# A minibinder for an ArpU family regulator, replacement by replacement

A phenylalanine offers its aromatic ring among the aliphatic side chains of a helical surface, with charged residues nearby. This is the binding site on our target, an ArpU family phage transcriptional regulator from Thomasclavelia.

Target sequence: MSYIDRLDRKRSIQAARHEMNHFSDLYKMHETYDDSYRIRGVSCNCELINMINYLNYDSREINKIERRDRQIEEIQKVLKAISKIRKEKELEYIFYKYIQVKSNEEIEEVMKIKRRTRERISSDALFTMALLLNVEVFFENM

The starting binder, 66 residues long: MSEIERRKRALKRRAYRAYPRLLKKYPIVRLMVEHLIESSEILSEEDAEAVMEIIDIAMEKLEAAE

A model of the two together, with the target as the first chain:
């Protein structure tokens, strides 16, 4: 029985969904600590700068041993995994669903896809994330 | 295509020309850059320069950590 045949796709998707929901909660929570800054007199809260700061987070810094720092490490781990997605539609779905936190209807509009296609992309994307996050589930020994 | 949409397209091309390696290496950053451009009110060339300045700062930070 091959490696692929031993994977429990349904349970792997469920595991990835749990991890991604947790990530979204952490990401949203830490968004509220983001300071606005001014460029040409315009105050803004820049999601791009925040994403870069999470990606660059260095856990080896002397003063970064608090609960908040562990949560930032979790965010970084997931963002790095998302960055390894090779299929553009899967990457777009994960970005809209878990980073932008759009509703299913909004995702269908932005991606110009129907419910059936969104559901297929979701399943494929979460299975990909299960593998990238190492939370895939196997059937019992056969 | 509207003037705003043309400015957004030009800004995307400018970003890709400036940071082709980084945006290819980090596709999630690419999507966030595209989101920034699409969500910004780019009513003038000055607005476009302000958005590009943010992108430059972000890409400098990303490159420095490598």
């Amino acid at each position: 029985m091959s490696y692929i045949d031993r994977l429990d796709r349904k349970r792997s998707i469920q595991a990835a969904r749990h991890e991604m929901n947790h990530f979204s909660d952490l990401y949203k929570m830490h968004e509220t600590y983001d300071d606005s800054y001014r460029i040409r007199g315009v105050s803004c809260n820049c999601e791009l700068i925040n994403m870069i700061n999470y990606l660059n987070y260095d856990s080896r810094e002397i003063n970064k041993i608090e609960r908040r720092d562990r949560q930032i490490e979790e965010i970084q781990k997931v963002l790095k995994a998302i960055s390894k997605i090779r299929k553009e539609k899967e990457l777009e779905y994960i970005f809209y669903k878990y980073i932008q936190v759009k509703s299913n209807e909004e995702i269908e509009e932005v991606m110009k896809i129907k419910r059936r296609t969104r559901e297929r992309i979701s399943s494929d994307a979460l299975f990909t994330m299960a593998l990238l996050l190492n939370v895939e589930v196997f059937f019992e020994n056969m | 295509m509207s003037e705003i949409e043309r400015r957004k397209r030009a800004l995307k091309r400018r970003a890709y020309r400036a940071y082709p390696r980084l945006l290819k290496k980090y596709p999630i950053v690419r999507l966030m850059v595209e989101h920034l451009i699409e969500s910004s009110e780019i009513l003038s060339e000055e607005d476009a320069e302000a958005v590009m300045e943010i992108i430059d700062i972000a890409m400098e930070k990303l490159e420095a950590a490598e």

The binder's third helix lies against that ring, target Phe95, while its fourth runs past target Arg40, Ile49 and Asn56. All structures and binding changes here come from computer prediction, not measurement. Each round alters the reference, meaning the best binder so far.

## Round 1: E49K+E53F

Binder Glu53 forms a salt bridge with target Arg40, which Glu49 grazes. With lysine at 49 and phenylalanine at 53, the variant underperforms in silico. Neither newcomer holds a contact, and removing negative charge near Arg40 probably costs attraction.

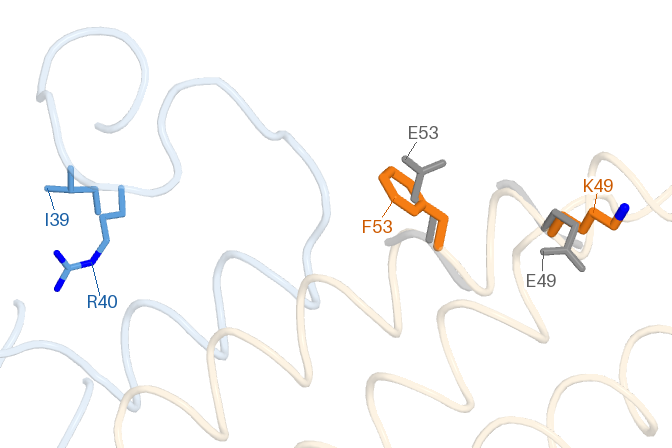
E49K+E53F, with old side chains gray, new ones orange, and target Ile39 and Arg40 blue. Each close-up shows one of several predicted models, with close polar atoms joined by dashes; only those that persist from model to model count as bonds in the text.

## Round 2: I28F+I57F

Both isoleucines become aromatic. Binder Ile28 nestles among target Met51, Ile82, Phe95 and Ile99; Ile57 skims Ile39 and Ile49. A much weaker binder is expected. No reliable pose emerges, perhaps because a ring overfills the pocket around position 28.

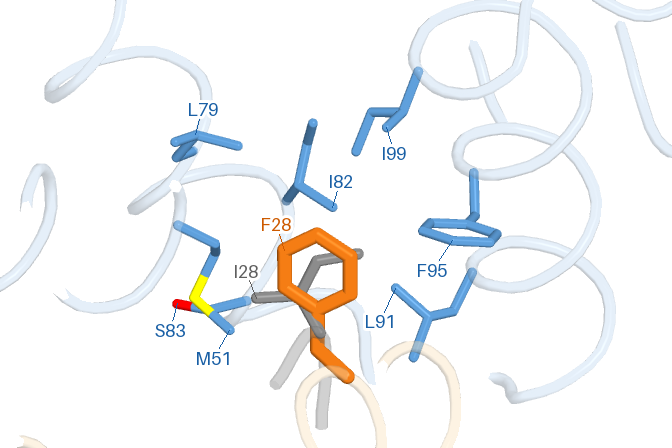
I28F among target Met51, Ile82, Phe95 and Ile99.

## Round 3: I28M+A50Y+A58M

Methionine replaces binder Ile28, and two alanines grow: Ala50, near target Ile39 and Arg40, and Ala58, against Leu48. This underperforms badly in silico. The binder's placement becomes uncertain; crowding is plausible, but no single replacement can be blamed.

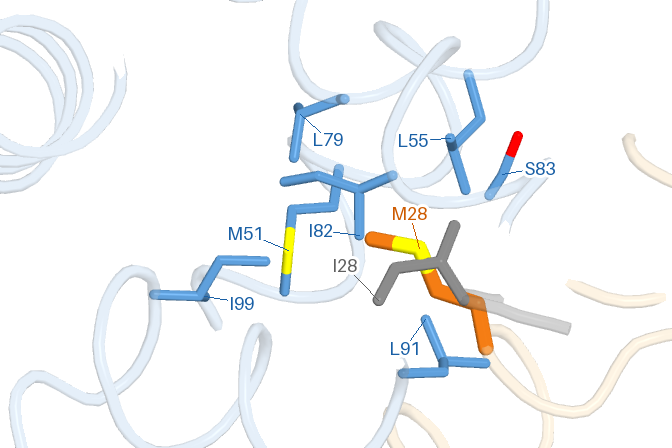
I28M with target Met51, Ile82 and Ile99.

## Round 4: E3R+K61R

Arginine replaces both binder Glu3, which has no lasting target contact, and Lys61, which makes a backbone hydrogen bond with target Asn56. The pair outperforms the start in silico and becomes the reference. Arg61 keeps that bond, rests on target Ile52 and hydrogen-bonds to Asn53. Its far-reaching guanidinium group is the likelier contributor, since Arg3 finds no partner.

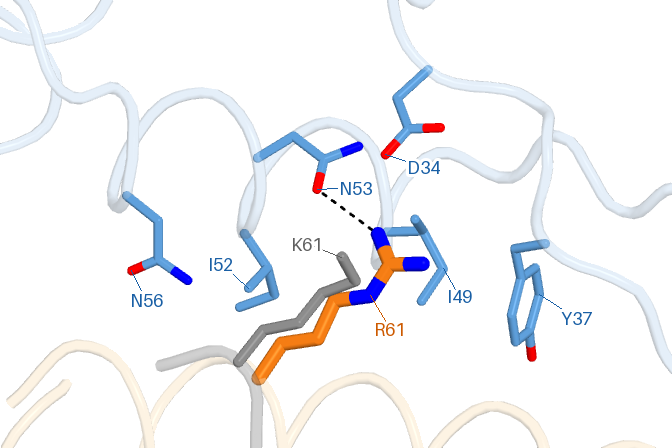
K61R beside target Ile52, Asn53 and Asn56.

## Round 5: L31Y+L36H

Polar rings replace binder Leu31, lying against target Leu91, Glu92 and Phe95, and Leu36, against Leu48. The expected result is a far weaker binder. Those contacts survive and Tyr31 even hydrogen-bonds to target Glu88, so the contacts leave the loss unexplained.

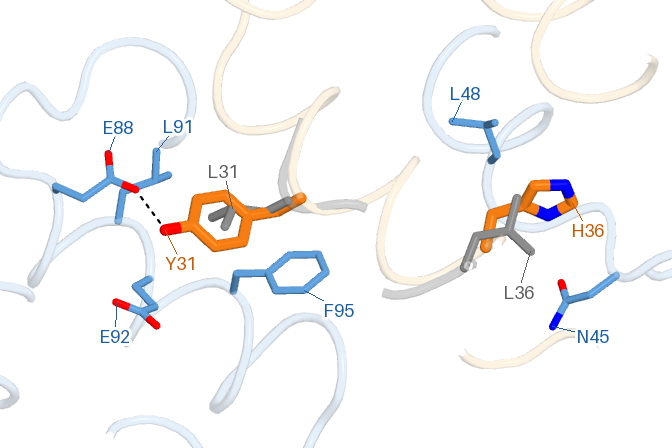
L31Y+L36H with target Leu48, Glu88, Leu91 and Phe95.

## Round 6: R30Y+E53W+I57L

In the reference, binder Arg30 pairs with target Glu88, Glu53 now lacks a steady partner, and Ile57 touches target Ile39. The replacements underperform heavily in silico. Trp53 reaches target Tyr37 and Ile39, and Leu57 meets Tyr37 and Ile49, but Tyr30 holds nothing. The added packing may not repay the lost salt bridge.

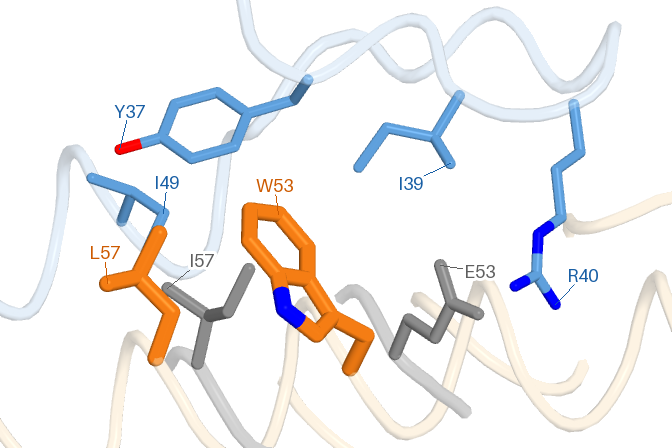
E53W+I57L near target Tyr37, Ile39 and Ile49.

## Round 7: P27I+I57L

Binder Pro27, brushing target Ser83 and Leu91, becomes isoleucine, while Ile57, on target Ile39, again becomes leucine. Much weaker binding is predicted, without a dependable pose. Proline may help start the third helix, though Leu57 could also be responsible.

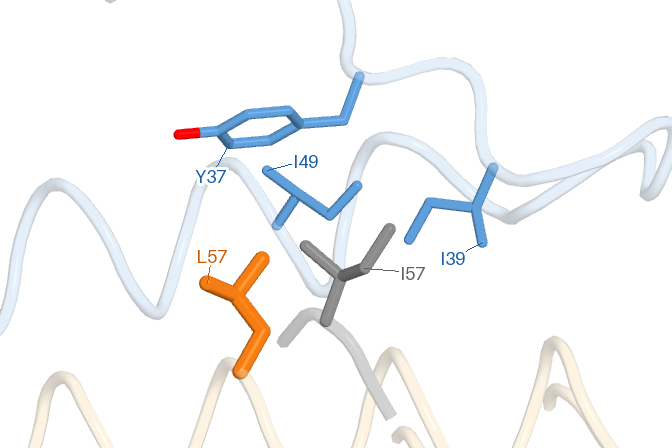
I57L beside target Tyr37, Ile39 and Ile49.

## Round 8: M32A+L43E

Binder Met32, spanning target Glu47, Leu48, Met51 and Phe95, shrinks to alanine. Leu43, in a binder loop without steady target contact, becomes glutamate. This variant outperforms the reference in silico by a wide margin, and both replacements carry forward.

Ala32 still touches target Leu48 and Met51. Binder Ile28 gains target Leu91 and Ile54 gains Tyr37, although hydrogen bonds to target Glu47 and Asn53 disappear. A small side chain plausibly lets the helix seat better, but the loop change may contribute too.

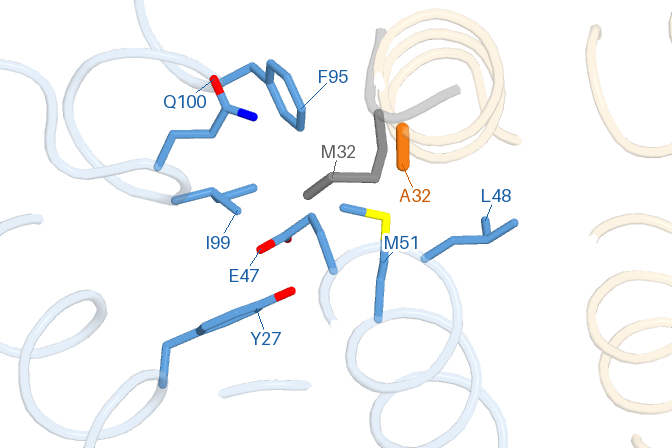
M32A facing target Glu47, Leu48, Met51 and Phe95.

## Round 9: I28E+V29I+A50E

Glutamates replace the binder's pocket-filling Ile28 and unengaged Ala50, while Val29, on target Ile52, lengthens. In silico, the combination underperforms sharply. Ile29 packs more widely and Glu50 pairs with target Arg40, but Glu28, despite hydrogen-bonding to target Ser83, loses most of isoleucine's hydrophobic neighbors. Placing a charge in that greasy pocket is probably costly.

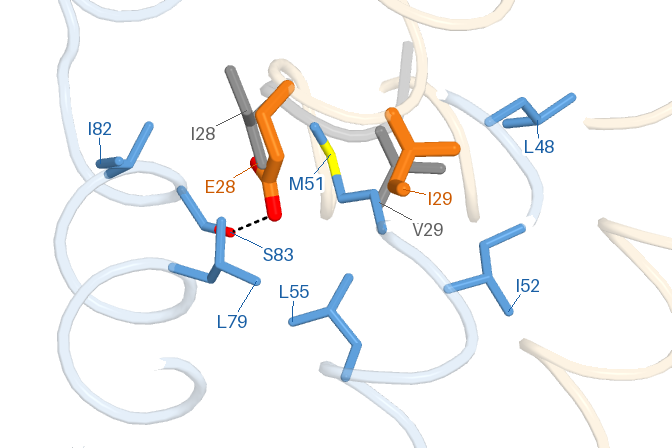
I28E+V29I with target Met51, Ile52 and Ser83.

## Round 10: L31Q+D47E

Binder Leu31, on target Leu91, Glu92 and Phe95, turns polar, and Asp47, just reaching target Arg40, lengthens. This is expected to be a much weaker binder. Gln31 loses Leu91, the new glutamate holds no contact, and binder Glu34 sits near target Glu88. Both poorer packing and charge repulsion may matter.

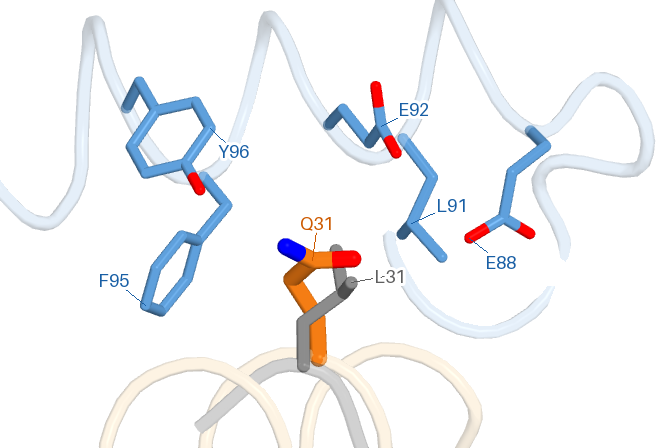
L31Q near target Glu88, Leu91, Glu92 and Phe95.

## Round 11: Y26N+V33F+A65N

Binder Tyr26 grazes target Ser83, Val33 rests on Leu48, and Ala65 meets Asn56. Their replacements greatly underperform in silico. Asn26 loses touch, while Phe33 and Asn65 keep the old partners. The contacts offer no clear cause.

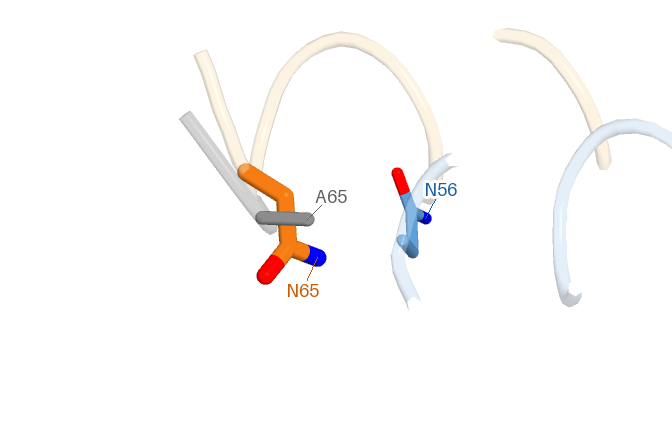
A65N beside target Asn56.

## Round 12: I28T+V33Q+R61K

Polar residues replace binder Ile28 in its pocket and Val33 on target Leu48. Arg61, now hydrogen-bonded to target Tyr37 and Asn56, reverts to lysine. Predicted binding is far weaker, and the pose is unreliable. Reduced hydrophobic packing and the reversal at 61 are both suspects.

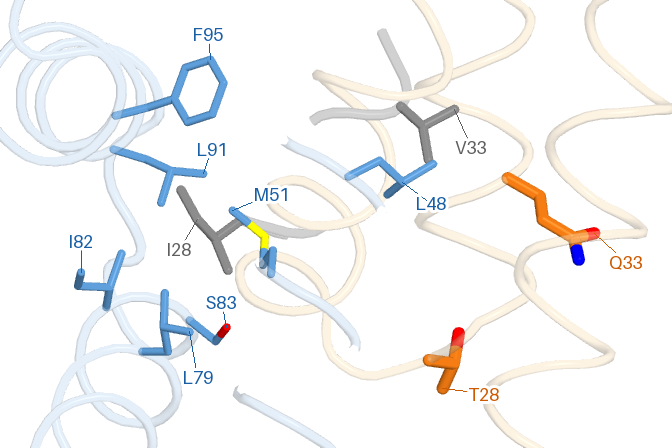
I28T+V33Q laid onto the reference pose, with target Leu48, Met51 and Ile82.

## Round 13: R30E+L31A

Binder Arg30, the partner of target Glu88, reverses charge, and Leu31, against target Leu91, Glu92 and Phe95, shrinks. The variant underperforms severely in silico and cannot be placed with confidence. Repulsion from Glu88 and lost packing could each explain this.

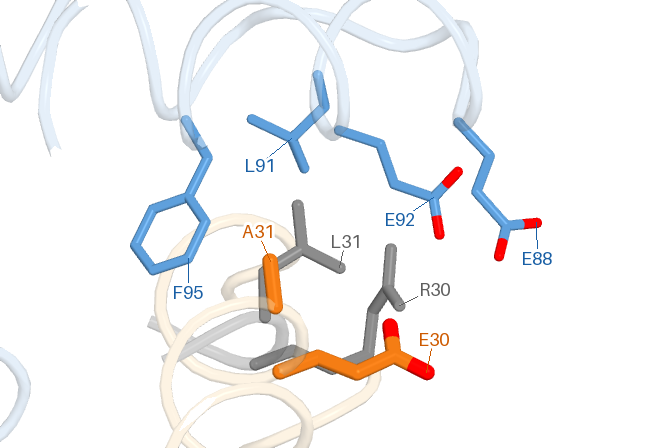
R30E+L31A with target Glu88, Leu91, Glu92 and Phe95.

## Round 14: A32W+L36V

Binder Ala32, against target Leu48 and Met51, becomes tryptophan; Leu36, now on target Asn45, becomes valine. A far weaker binder is expected, with no convincing pose. Read alongside round 8, this suggests that position 32 has little room for bulk.

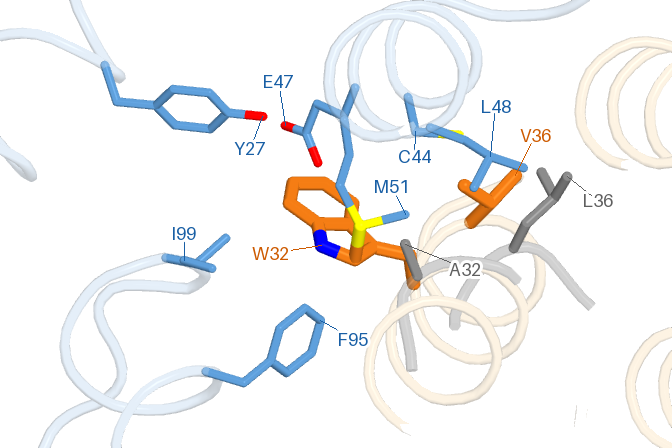
A32W+L36V near target Leu48, Met51 and Phe95.

## Round 15: P27H+I57F

Aromatic rings replace binder Pro27, at the fringe of target Ser83 and Leu91, and Ile57, now on Tyr37. In silico, this underperforms by a large margin. His27 engages target Leu91, and Phe57 shifts to Ile49. Both still pack, so losing proline's backbone constraint may matter, though neither change is tested alone.

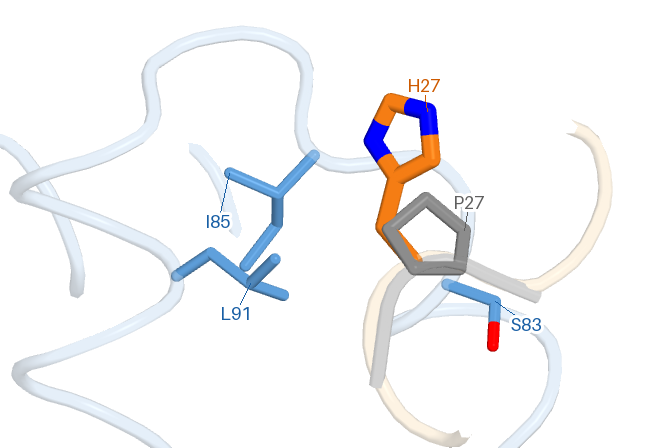
P27H with target Ser83, Ile85 and Leu91.

## Round 16: Y26H+I28E+I55F

Binder Ile28 again becomes glutamate, alongside replacements of Tyr26 and Ile55, which lightly touch target Ser83 and Leu48 respectively. Expected binding is much weaker. His26 disengages, Phe55 stays marginal, and Glu28 touches only target Met51 and Ser83, again suggesting that this pocket prefers hydrocarbon.

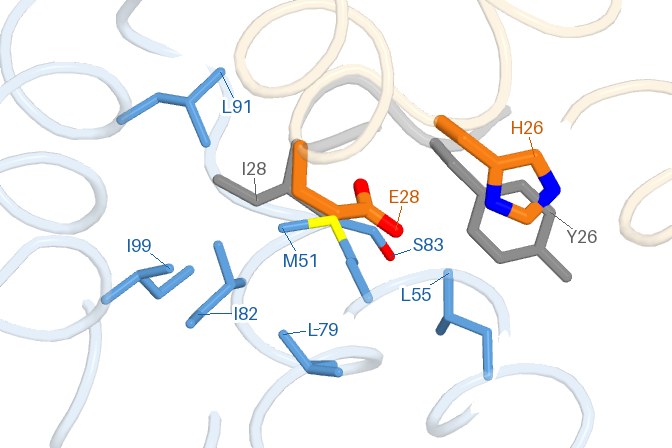
Y26H+I28E near target Met51, Ile82 and Ser83.

## Round 17: R13E+H35N

Binder Arg13, without a steady target partner, reverses charge. His35, which lies on target Phe95 and hydrogen-bonds to Gln100, becomes asparagine. The pair strongly underperforms in silico. Asn35 retains Phe95 but loses Gln100, perhaps for lack of reach; the charge reversal could also contribute.

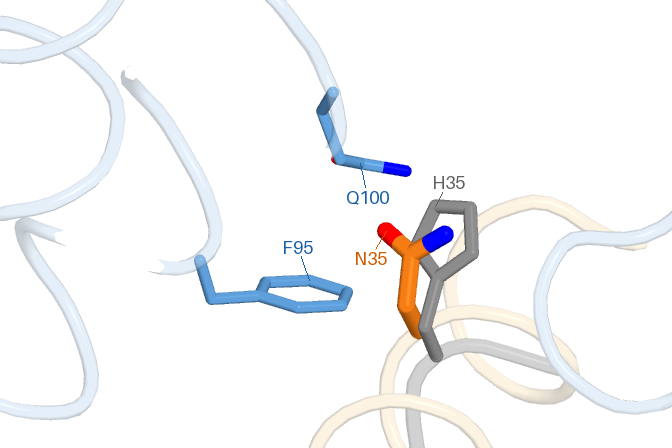
H35N beside target Phe95 and Gln100.

## Round 18: V33A+I57E+M59L

Binder Val33 sits on target Leu48, Ile57 on Tyr37, and Met59 skims Leu48 and Ile52. Their replacements outperform the reference in silico and are kept. Ala33 preserves its contact, Leu59 remains peripheral, and Glu57 both lies against Tyr37 and hydrogen-bonds to it. Binder Ile54 moves from Tyr37 to target Ile39 and Cys44. A carboxylate suits tyrosine's hydroxyl, which may explain part of the shared gain.

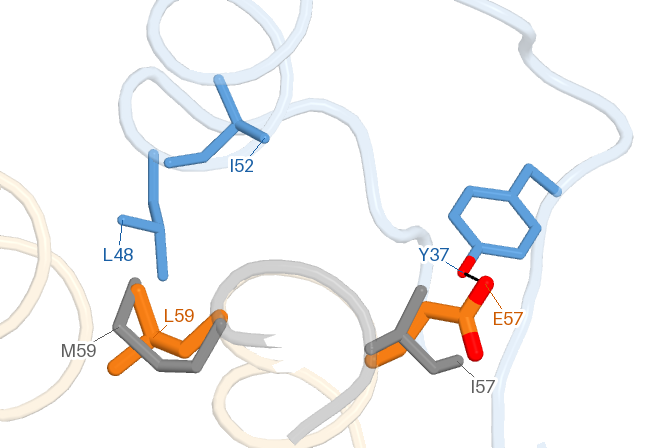
I57E+M59L with target Tyr37, Leu48 and Ile52.

## What this target wants

The best design carries E3R+M32A+V33A+L43E+I57E+M59L+K61R and is expected to be a much stronger binder than the start, with a confidently predicted interface.

Final sequence: MSRIERRKRALKRRAYRAYPRLLKKYPIVRLAAEHLIESSEIESEEDAEAVMEIIDEALERLEAAE

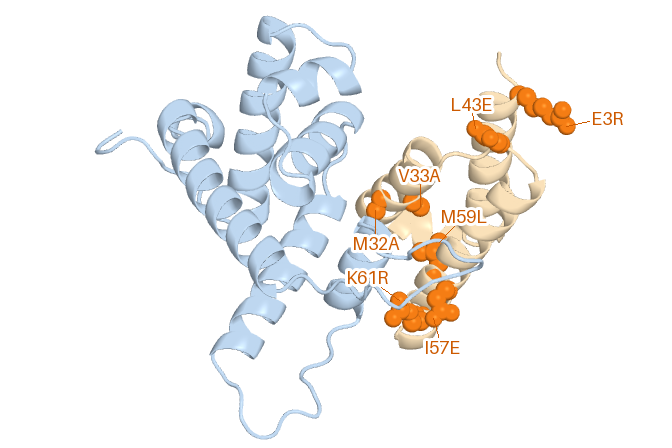
The final complex, with the target pale blue, the binder pale orange, and side chains changed from the start as orange spheres.

On the binder's third helix, the predictions favor branched hydrophobic side chains at Ile28 and Leu31, beside target Leu91 and Phe95, followed by small alanines at 32 and 33 against target Leu48. Polar contacts flank this core: binder Arg30 pairs with target Glu88, and binder His35 hydrogen-bonds to target Gln100.

On the fourth helix, the favored design keeps nonpolar Ile54, Ala58 and Leu62, and offers hydrogen bonds from Glu57 to target Tyr37 and from Arg61 to target Asn53 and Asn56.

The predictions argue against replacing binder Pro27, Ile28, Arg30, Leu31 or His35, and against bulk at 32 or 33. Because every round combines replacements, these preferences are inferences from patterns across the variants.